The target is an ABM domain-containing protein from Erysipelotrichales, possibly a single domain of it: MYIVLVKNKVNQSKKTEYMRDSQLFAEEMKEVAGCKDTYVLTSADYEDVIVNVEVWESKYVYEQYDGHVFLKYKEKLKSNFISNTIETYTL

The starting binder is a 113-residue nanobody (VHH): QVQLVESGGGLVQPGRSLRLSCAASGYNLNVRNTAWYRQAPGKQRELVASINLYGSLNYADSVKGRFTISRDNGKNTVYLQMNSLKPEDTAVYYCNVNDPLYWGQGTQVTVSS

The two are predicted to dock like this:
């Protein structure tokens, strides 16, 4: 399995709105072929950090994914977003 | 198979311009974070410019105002426009993506009179 963590720093005043849109994004991601599961996490230590977790069948399947769900939500998520870092893991 | 292919490097005089290209295959740059790094002989590889998945830009202080990163999603290509080149910009320039981590082969830029 291939696990992708997208750690998003968000505008704290818009955190509730970002969480709602991120949850919708994450639910639709579960319908993508080869995306086995998703989670939206809040940081235990930082109020302005939200983490999107994607669990993929493989690195290859993740790499071939065209990003169509992200493109659908991009503008809504962008408006409340400051920056991110992305980390990847294998099981 | 993912490939990143840089081009556009060369030998130029100080004050001139070059445009580097990074063409991707097997990987969609539109929805990923992409960056240019450089490495001069005997130096550590350093970040030059980045464009994130939302289109937000970041630059090293040494290149701000002179270099511009951009992305052409229709061509699946990221560019680095390098203006007012200086001898200290001499390096191998690498295209990078970080999810998963891939590097291009590098393109040599030499700024010399």
């Amino acid at each position: 399995m291939y696990i992708v963590l997208v750690k998003n720093k968000v505008n704290q005043s818009k955190k509730t709105e970002y969480m709602r849109d991120s949850q919708l994004f994450a639910e639709e991601m579960k319908e993508v072929a080869g995306c086995k599961d998703t989670y939206v996490l809040t940081s235990a230590d930082y109020e302005d950090v939200i983490v999107n977790v994607e669990v993929w069948e493989s690195k290859y399947v993740y790499e071939q994914y065209d990003g169509h769900v992200f493109l659908k939500y991009k503008e809504k998520l962008k408006s409340n977003f400051i920056s991110n870092t992305i980390e990847t893991y294998t099981l | 198979q993912v490939q990143l292919v840089e081009s556009g490097g060369g030998l130029v005089q100080p004050g001139r311009s070059l445009r580097l290209s990074c063409a991707a295959s097997g990987y969609n740059l539109n929805v990923r974070n992409t960056a240019w790094y450089r490495q001069a002989p005997g130096k550590q590889r350093e970040l030059v410019a980045s464009i994130n998945l939302y289109g937000s830009l970041n630059y090293a202080d040494s290149v701000k105002g002179r270099f511009t990163i951009s992305r052409d999603n229709g061509k699946n290509t990221v560019y680095l426009q390098m203006n007012s080149l200086k001898p200290e910009d001499t390096a191998v320039y690498y295209c990078n993506v970080n999810d998963p981590l891939y590097w291009g082969q590098g393109t040599q830029v030499t700024v010399s009179s």

The site spans helical target residues (K59, Y62, E63, Q64, F70, L71, K74, L77, K78), loop residues (Y65, D66, G67, F81) and strand residues (N84, I86, T88). Numbering is sequential along each chain and follows no antibody scheme. All structures and binding effects described here, however plausible, are computed rather than measured. Each step makes one mutation in the parent sequence, the best binder so far, and is compared with it.

## Step 1: V31I

V31 in CDR1 rests against target G67, F70 and L71. Under V31I, the interface is predicted to become stronger, and the mutation enters the parent sequence. I31 keeps those contacts and also reaches target Y65, so its extra carbon probably fills the space more completely.

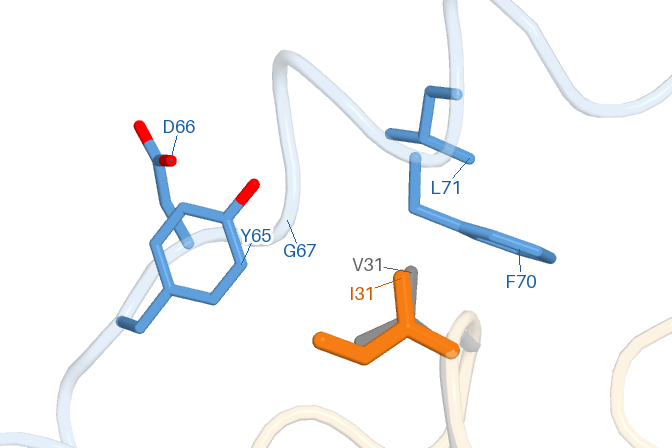
V31I beside target Y65, G67, F70 and L71, with the old side chain gray, the new one orange and target residues blue. In every panel, a dashed line is a polar contact in that particular model; only those that persist from model to model count as bonds in the text.

## Step 2: Y54L

Y54 in CDR2 lies against target F70, K74, L77, K78 and F81, with a backbone hydrogen bond to K78. The predicted change in binding for Y54L is a decrease, so Y54 stays. The variant cannot be placed reliably on the target; leucine may be a poor substitute for a flat ring among these nonpolar groups and lysine stems.

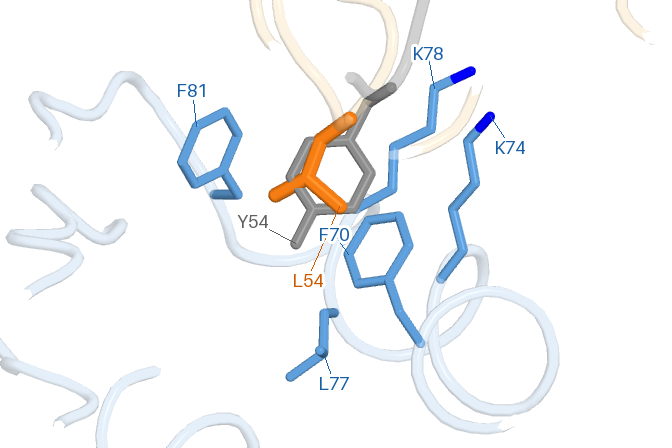
Y54L with target F70, K74, L77, K78 and F81.

## Step 3: L53N

L53 in CDR2 contacts target F70. The L53N variant is expected to keep about the same affinity and is not adopted. N53 still meets F70 and adds a hydrogen bond to target N84, but binder V2 loses contact with target E63, and binder G26 loses its backbone hydrogen bond to target Q64. The gain and losses may cancel.

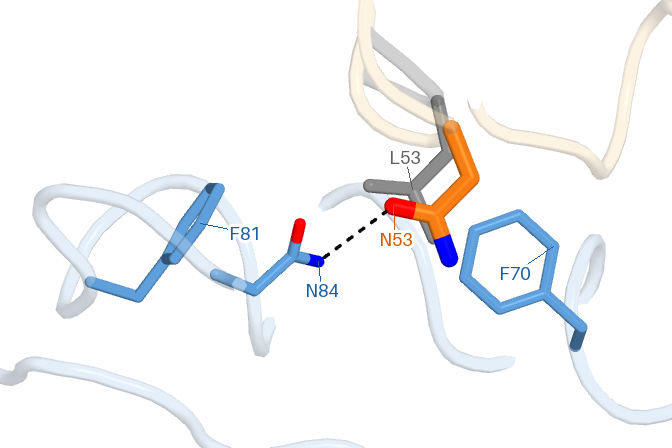
L53N with target F70, F81 and N84.

## Step 4: S56T

S56 in CDR2 has no lasting contact with the target. On this prediction, S56T would make binding essentially no different, and the parent sequence stands. T56 also fails to engage the target, which probably explains why the added methyl group matters little.

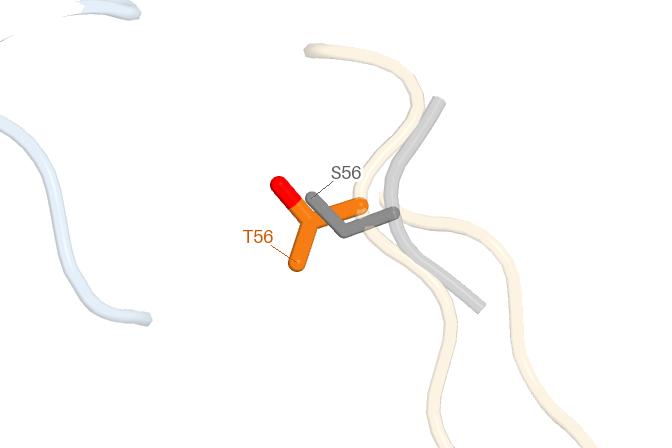
S56T, with no target residue close enough to be drawn.

## Step 5: N98D

N98 in CDR3 only grazes target I86. Under N98D, the modelled interface becomes much stronger, and the mutation is carried forward.

D98 settles against I86, while binder Y27 gains a hydrogen bond to target Y62 and packing against Y62 and E63. Binder R32 loses its hydrogen bond to the Y62 backbone, and binder D99 its bond to Y62. A close approach of positive charges, binder R71 and target K74, also disappears. Aspartate is about the size of asparagine but negatively charged, so the benefit may come from a shift in how the binder sits, more than from the I86 contact itself.

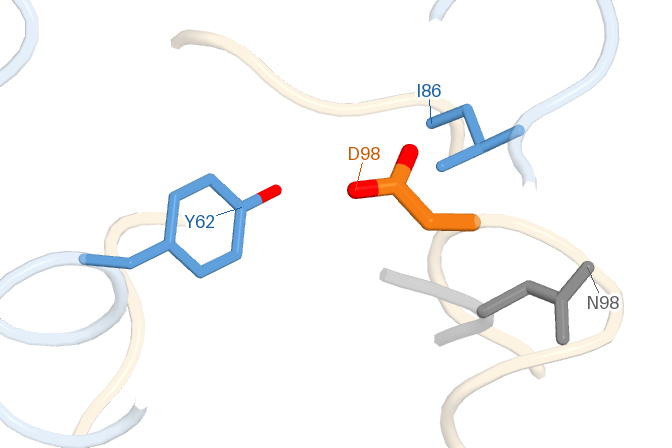
N98D with target Y62 and I86.

## Step 6: R32Y

R32 in CDR1 now hydrogen-bonds to the side chain of target Y62. The computed effect of R32Y is a large decrease in binding, and R32 is retained. No dependable bound arrangement emerges. A bulky, rigid ring may fit poorly where flexible arginine lies.

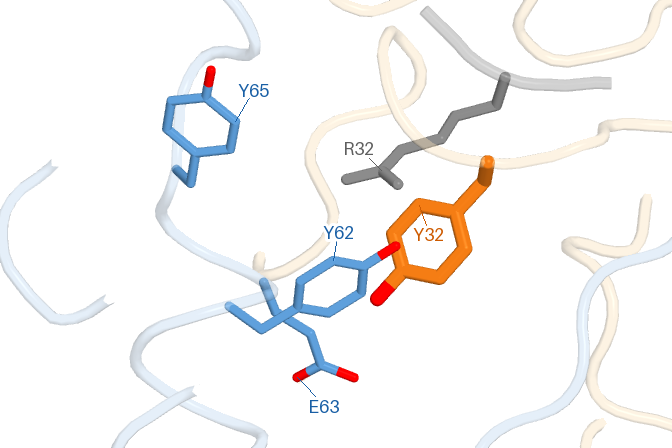
R32Y with target Y62, E63 and Y65.

## Step 7: P100L

P100 in CDR3 makes only glancing contact with target I86. The P100L variant is predicted to lose affinity and is set aside. L100 finds no persistent partner on the target. Since proline restricts the backbone, its value may lie in shaping CDR3.

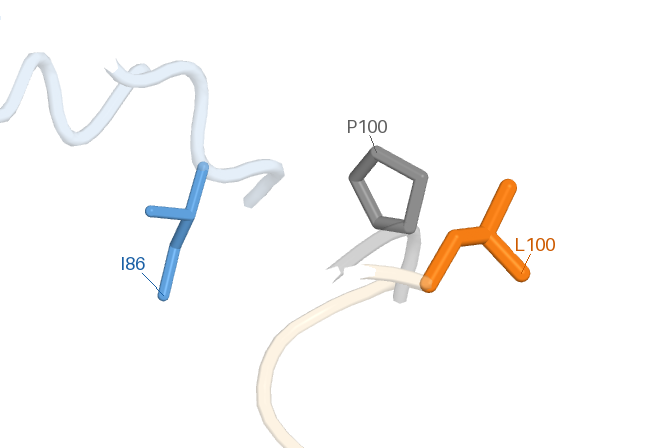
P100L with target I86.

## Step 8: Y27L

Y27 in CDR1 hydrogen-bonds to target Y62 and lies against Y62 and E63. On this prediction, Y27L would make binding stronger, and it joins V31I and N98D in the parent sequence. L27 merely brushes E63, so the contacts do not explain the gain. A smaller side chain may let neighboring residues settle more favorably.

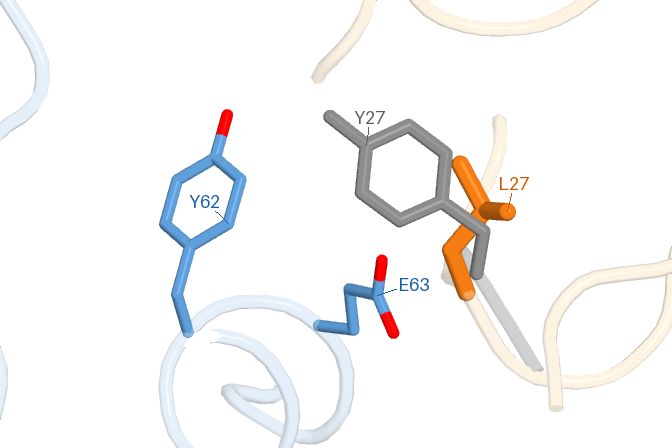
Y27L with target Y62 and E63.

## Step 9: R32F

In the updated parent sequence, R32 both hydrogen-bonds to target Y62 and leans on it. Under R32F, the interface is expected to become much weaker, and the mutation is dropped. The binder's placement is uncertain. As with tyrosine, a six-membered ring may be hard to accommodate, and this one offers no polar group.

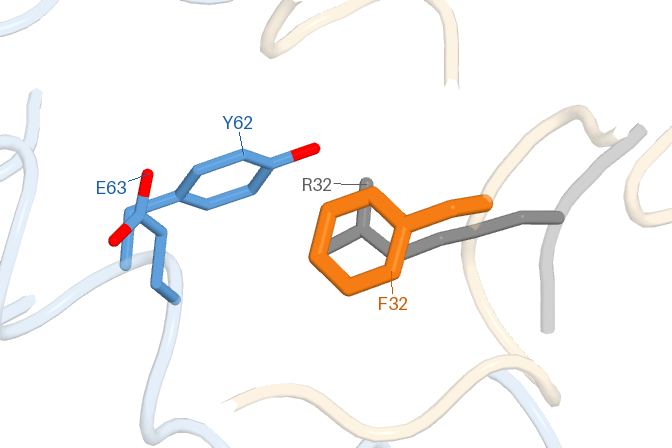
R32F with target Y62 and E63.

## Step 10: R32T

R32T puts a short, branched side chain in place of the arginine bonded to target Y62. The predicted result is a large decrease in binding, leaving the parent sequence unchanged. T32 has no stable target contact, and a new hydrogen bond from binder N30 to target K74 evidently does not compensate. Threonine is probably too short to reach Y62.

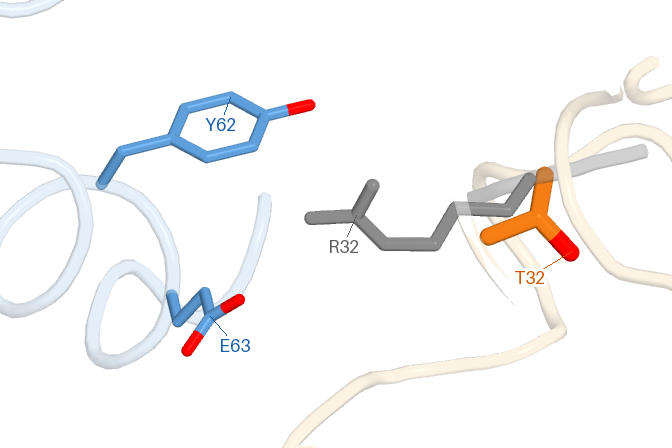
R32T with target Y62 and E63.

## Step 11: R32H

R32H replaces the same arginine, bonded to and resting on target Y62, with a small polar ring. The variant roughly keeps its modelled affinity and is not carried forward. H32 touches Y62 only lightly, while binder I31 regains a contact with target Y65 that has lapsed in the parent sequence. The arginine's hydrogen bond thus appears replaceable, perhaps because histidine stays near Y62 while allowing compensating packing next door.

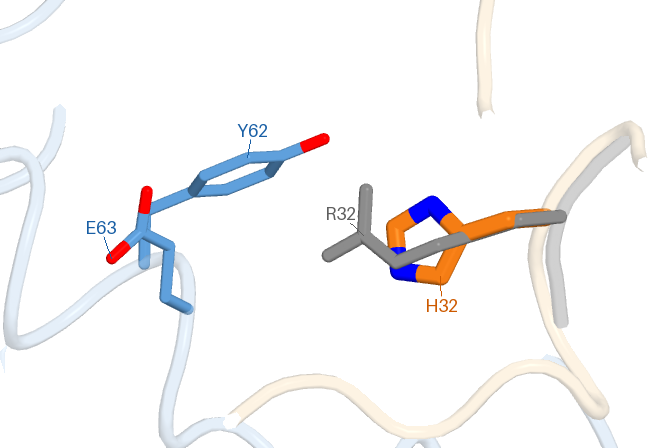
R32H with target Y62 and E63.

## Step 12: Y54L

Y54L recurs, now alongside D98 and L27, with Y54 still meeting target F70, K74, L77, K78 and F81. On this prediction, the mutation would make binding weaker, so Y54 remains. L54 occupies the same patch but loses L77 and the backbone hydrogen bond to K78, and binder R71 comes close to the like-charged target K74. Less complete packing and added repulsion plausibly account for the loss.

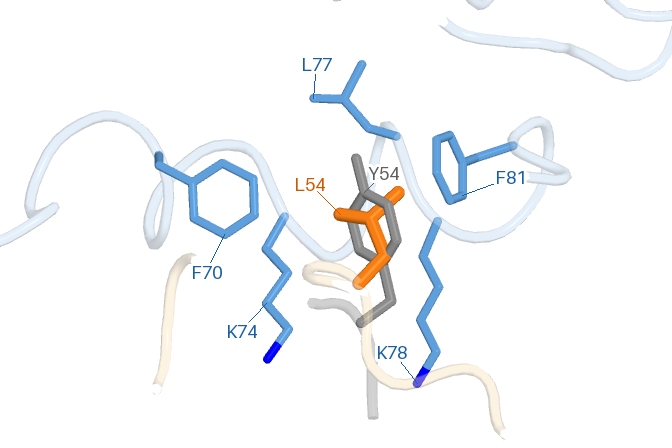
Y54L with target F70, K74, L77, K78 and F81.

## Step 13: R32E

R32E reverses the charge of the CDR1 residue that bonds to target Y62. Under this mutation, the computed interface becomes much weaker, and the parent sequence is kept. The resulting complex is too uncertain for contacts to be assigned. Repulsion between the new glutamate and nearby target E63 is one possible cause.

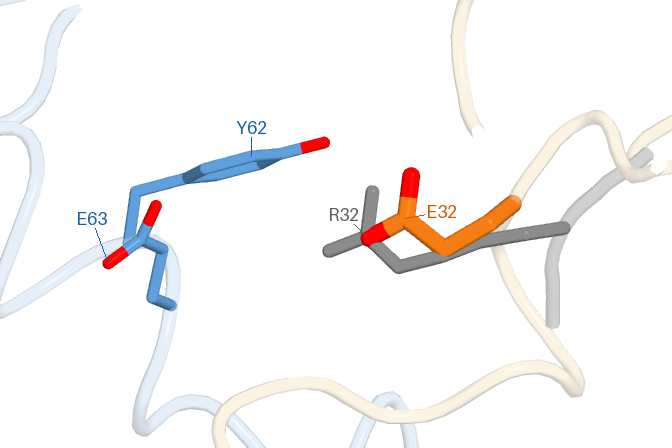
R32E with target Y62 and E63.

## Step 14: Y54W

Y54W enlarges the CDR2 ring that sits against target F70, K74, L77, K78 and F81. The predicted change in binding is a large decrease, and the mutation is rejected. W54 retains all these partners and the backbone hydrogen bond to K78, so the contacts leave the loss unexplained. The larger ring may fit with strain, or the tyrosine hydroxyl may matter.

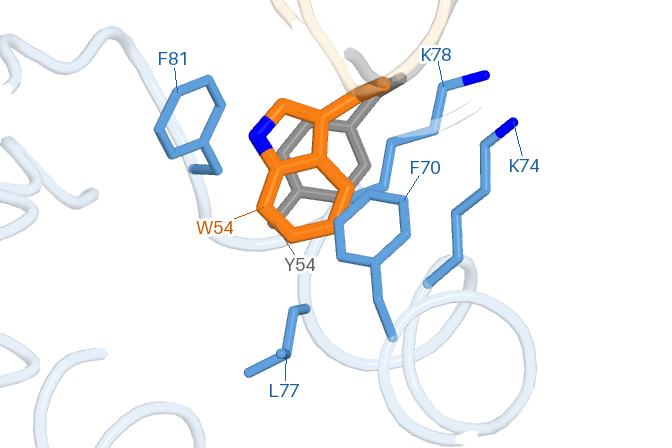
Y54W with target F70, K74, L77, K78 and F81.

## Step 15: Y102M

Y102 in CDR3 lies against target E63 and hydrogen-bonds to it. The Y102M variant is predicted to lose much of its affinity, so Y102 stays. M102 makes no sustained target contact, and binder L101 trades target T88 for Y62. The likely reason is that methionine has neither a hydroxyl to donate to the glutamate nor a ring to lie along it.

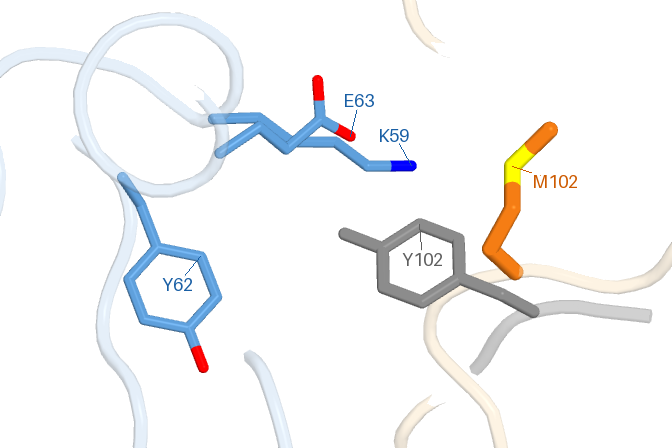
Y102M with target K59, Y62 and E63.

## Step 16: D98F

D98 in CDR3 rests on target I86. On this prediction, D98F would make binding much weaker, and D98 is retained. Although hydrophobic, F98 holds no contact with I86 or any other target residue. Binder L53 loses target F81, binder L101 loses target T88, binder D99 returns to target Y62, and binder R71 again approaches target K74. This partly reverses step 5, suggesting that position 98 influences the seating of the whole binder.

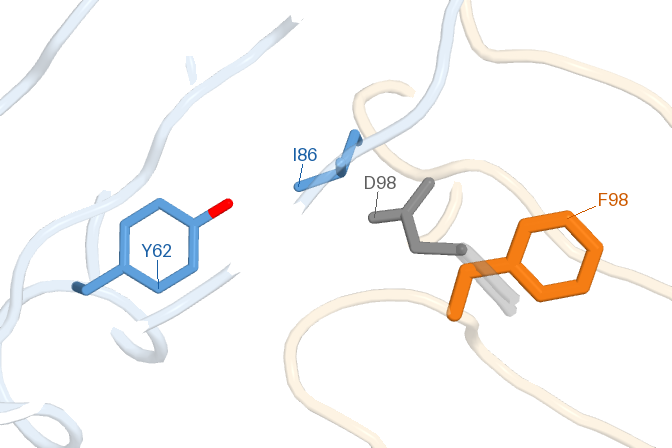
D98F with target Y62 and I86.

## The resulting design

The best design carries Y27L, V31I and N98D: QVQLVESGGGLVQPGRSLRLSCAASGLNLNIRNTAWYRQAPGKQRELVASINLYGSLNYADSVKGRFTISRDNGKNTVYLQMNSLKPEDTAVYYCNVDDPLYWGQGTQVTVSS

It is predicted to bind far better than the starting nanobody, and its interface is modelled with confidence.

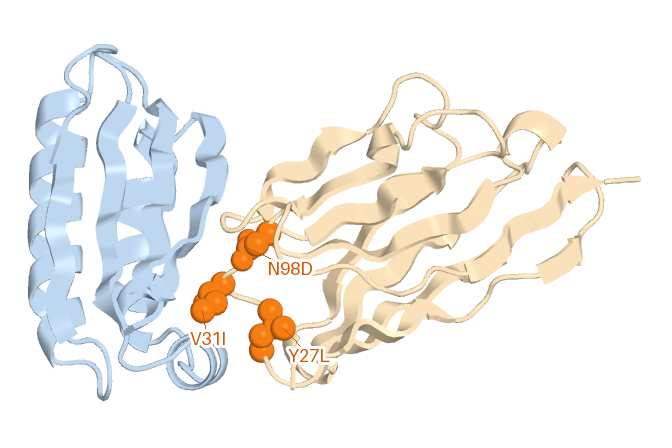
The final complex, with the target pale blue, the binder pale orange and the side chains changed by Y27L, V31I and N98D as orange spheres.

## What the target favors

In the predicted complex, binder I31, L53 and Y54 cover the largely nonpolar patch around target F70, while binder R32 and Y102 hydrogen-bond to target Y62 and E63, respectively. Binder D98 and L101 meet target I86 and T88 on the strand. Binder V2, G26, N28 and N33 add contacts that are untested by mutation.

The predictions favor isoleucine over valine at 31, leucine over tyrosine at 27, and a small acidic side chain at 98. They favor keeping tyrosine at 54 and 102, proline at 100 and arginine at 32, where histidine is the only tested replacement that holds level. L53N and S56T are tolerated without benefit.

They argue against leucine or tryptophan at 54; tyrosine, phenylalanine, threonine or glutamate at 32; phenylalanine at 98; leucine at 100; and methionine at 102. Keeping binder R71 away from target K74 may also help. Overall, the predictions favor side chains closely matched in size and polarity to their surroundings, since neither added bulk nor an added hydrogen bond reliably improves modelled binding.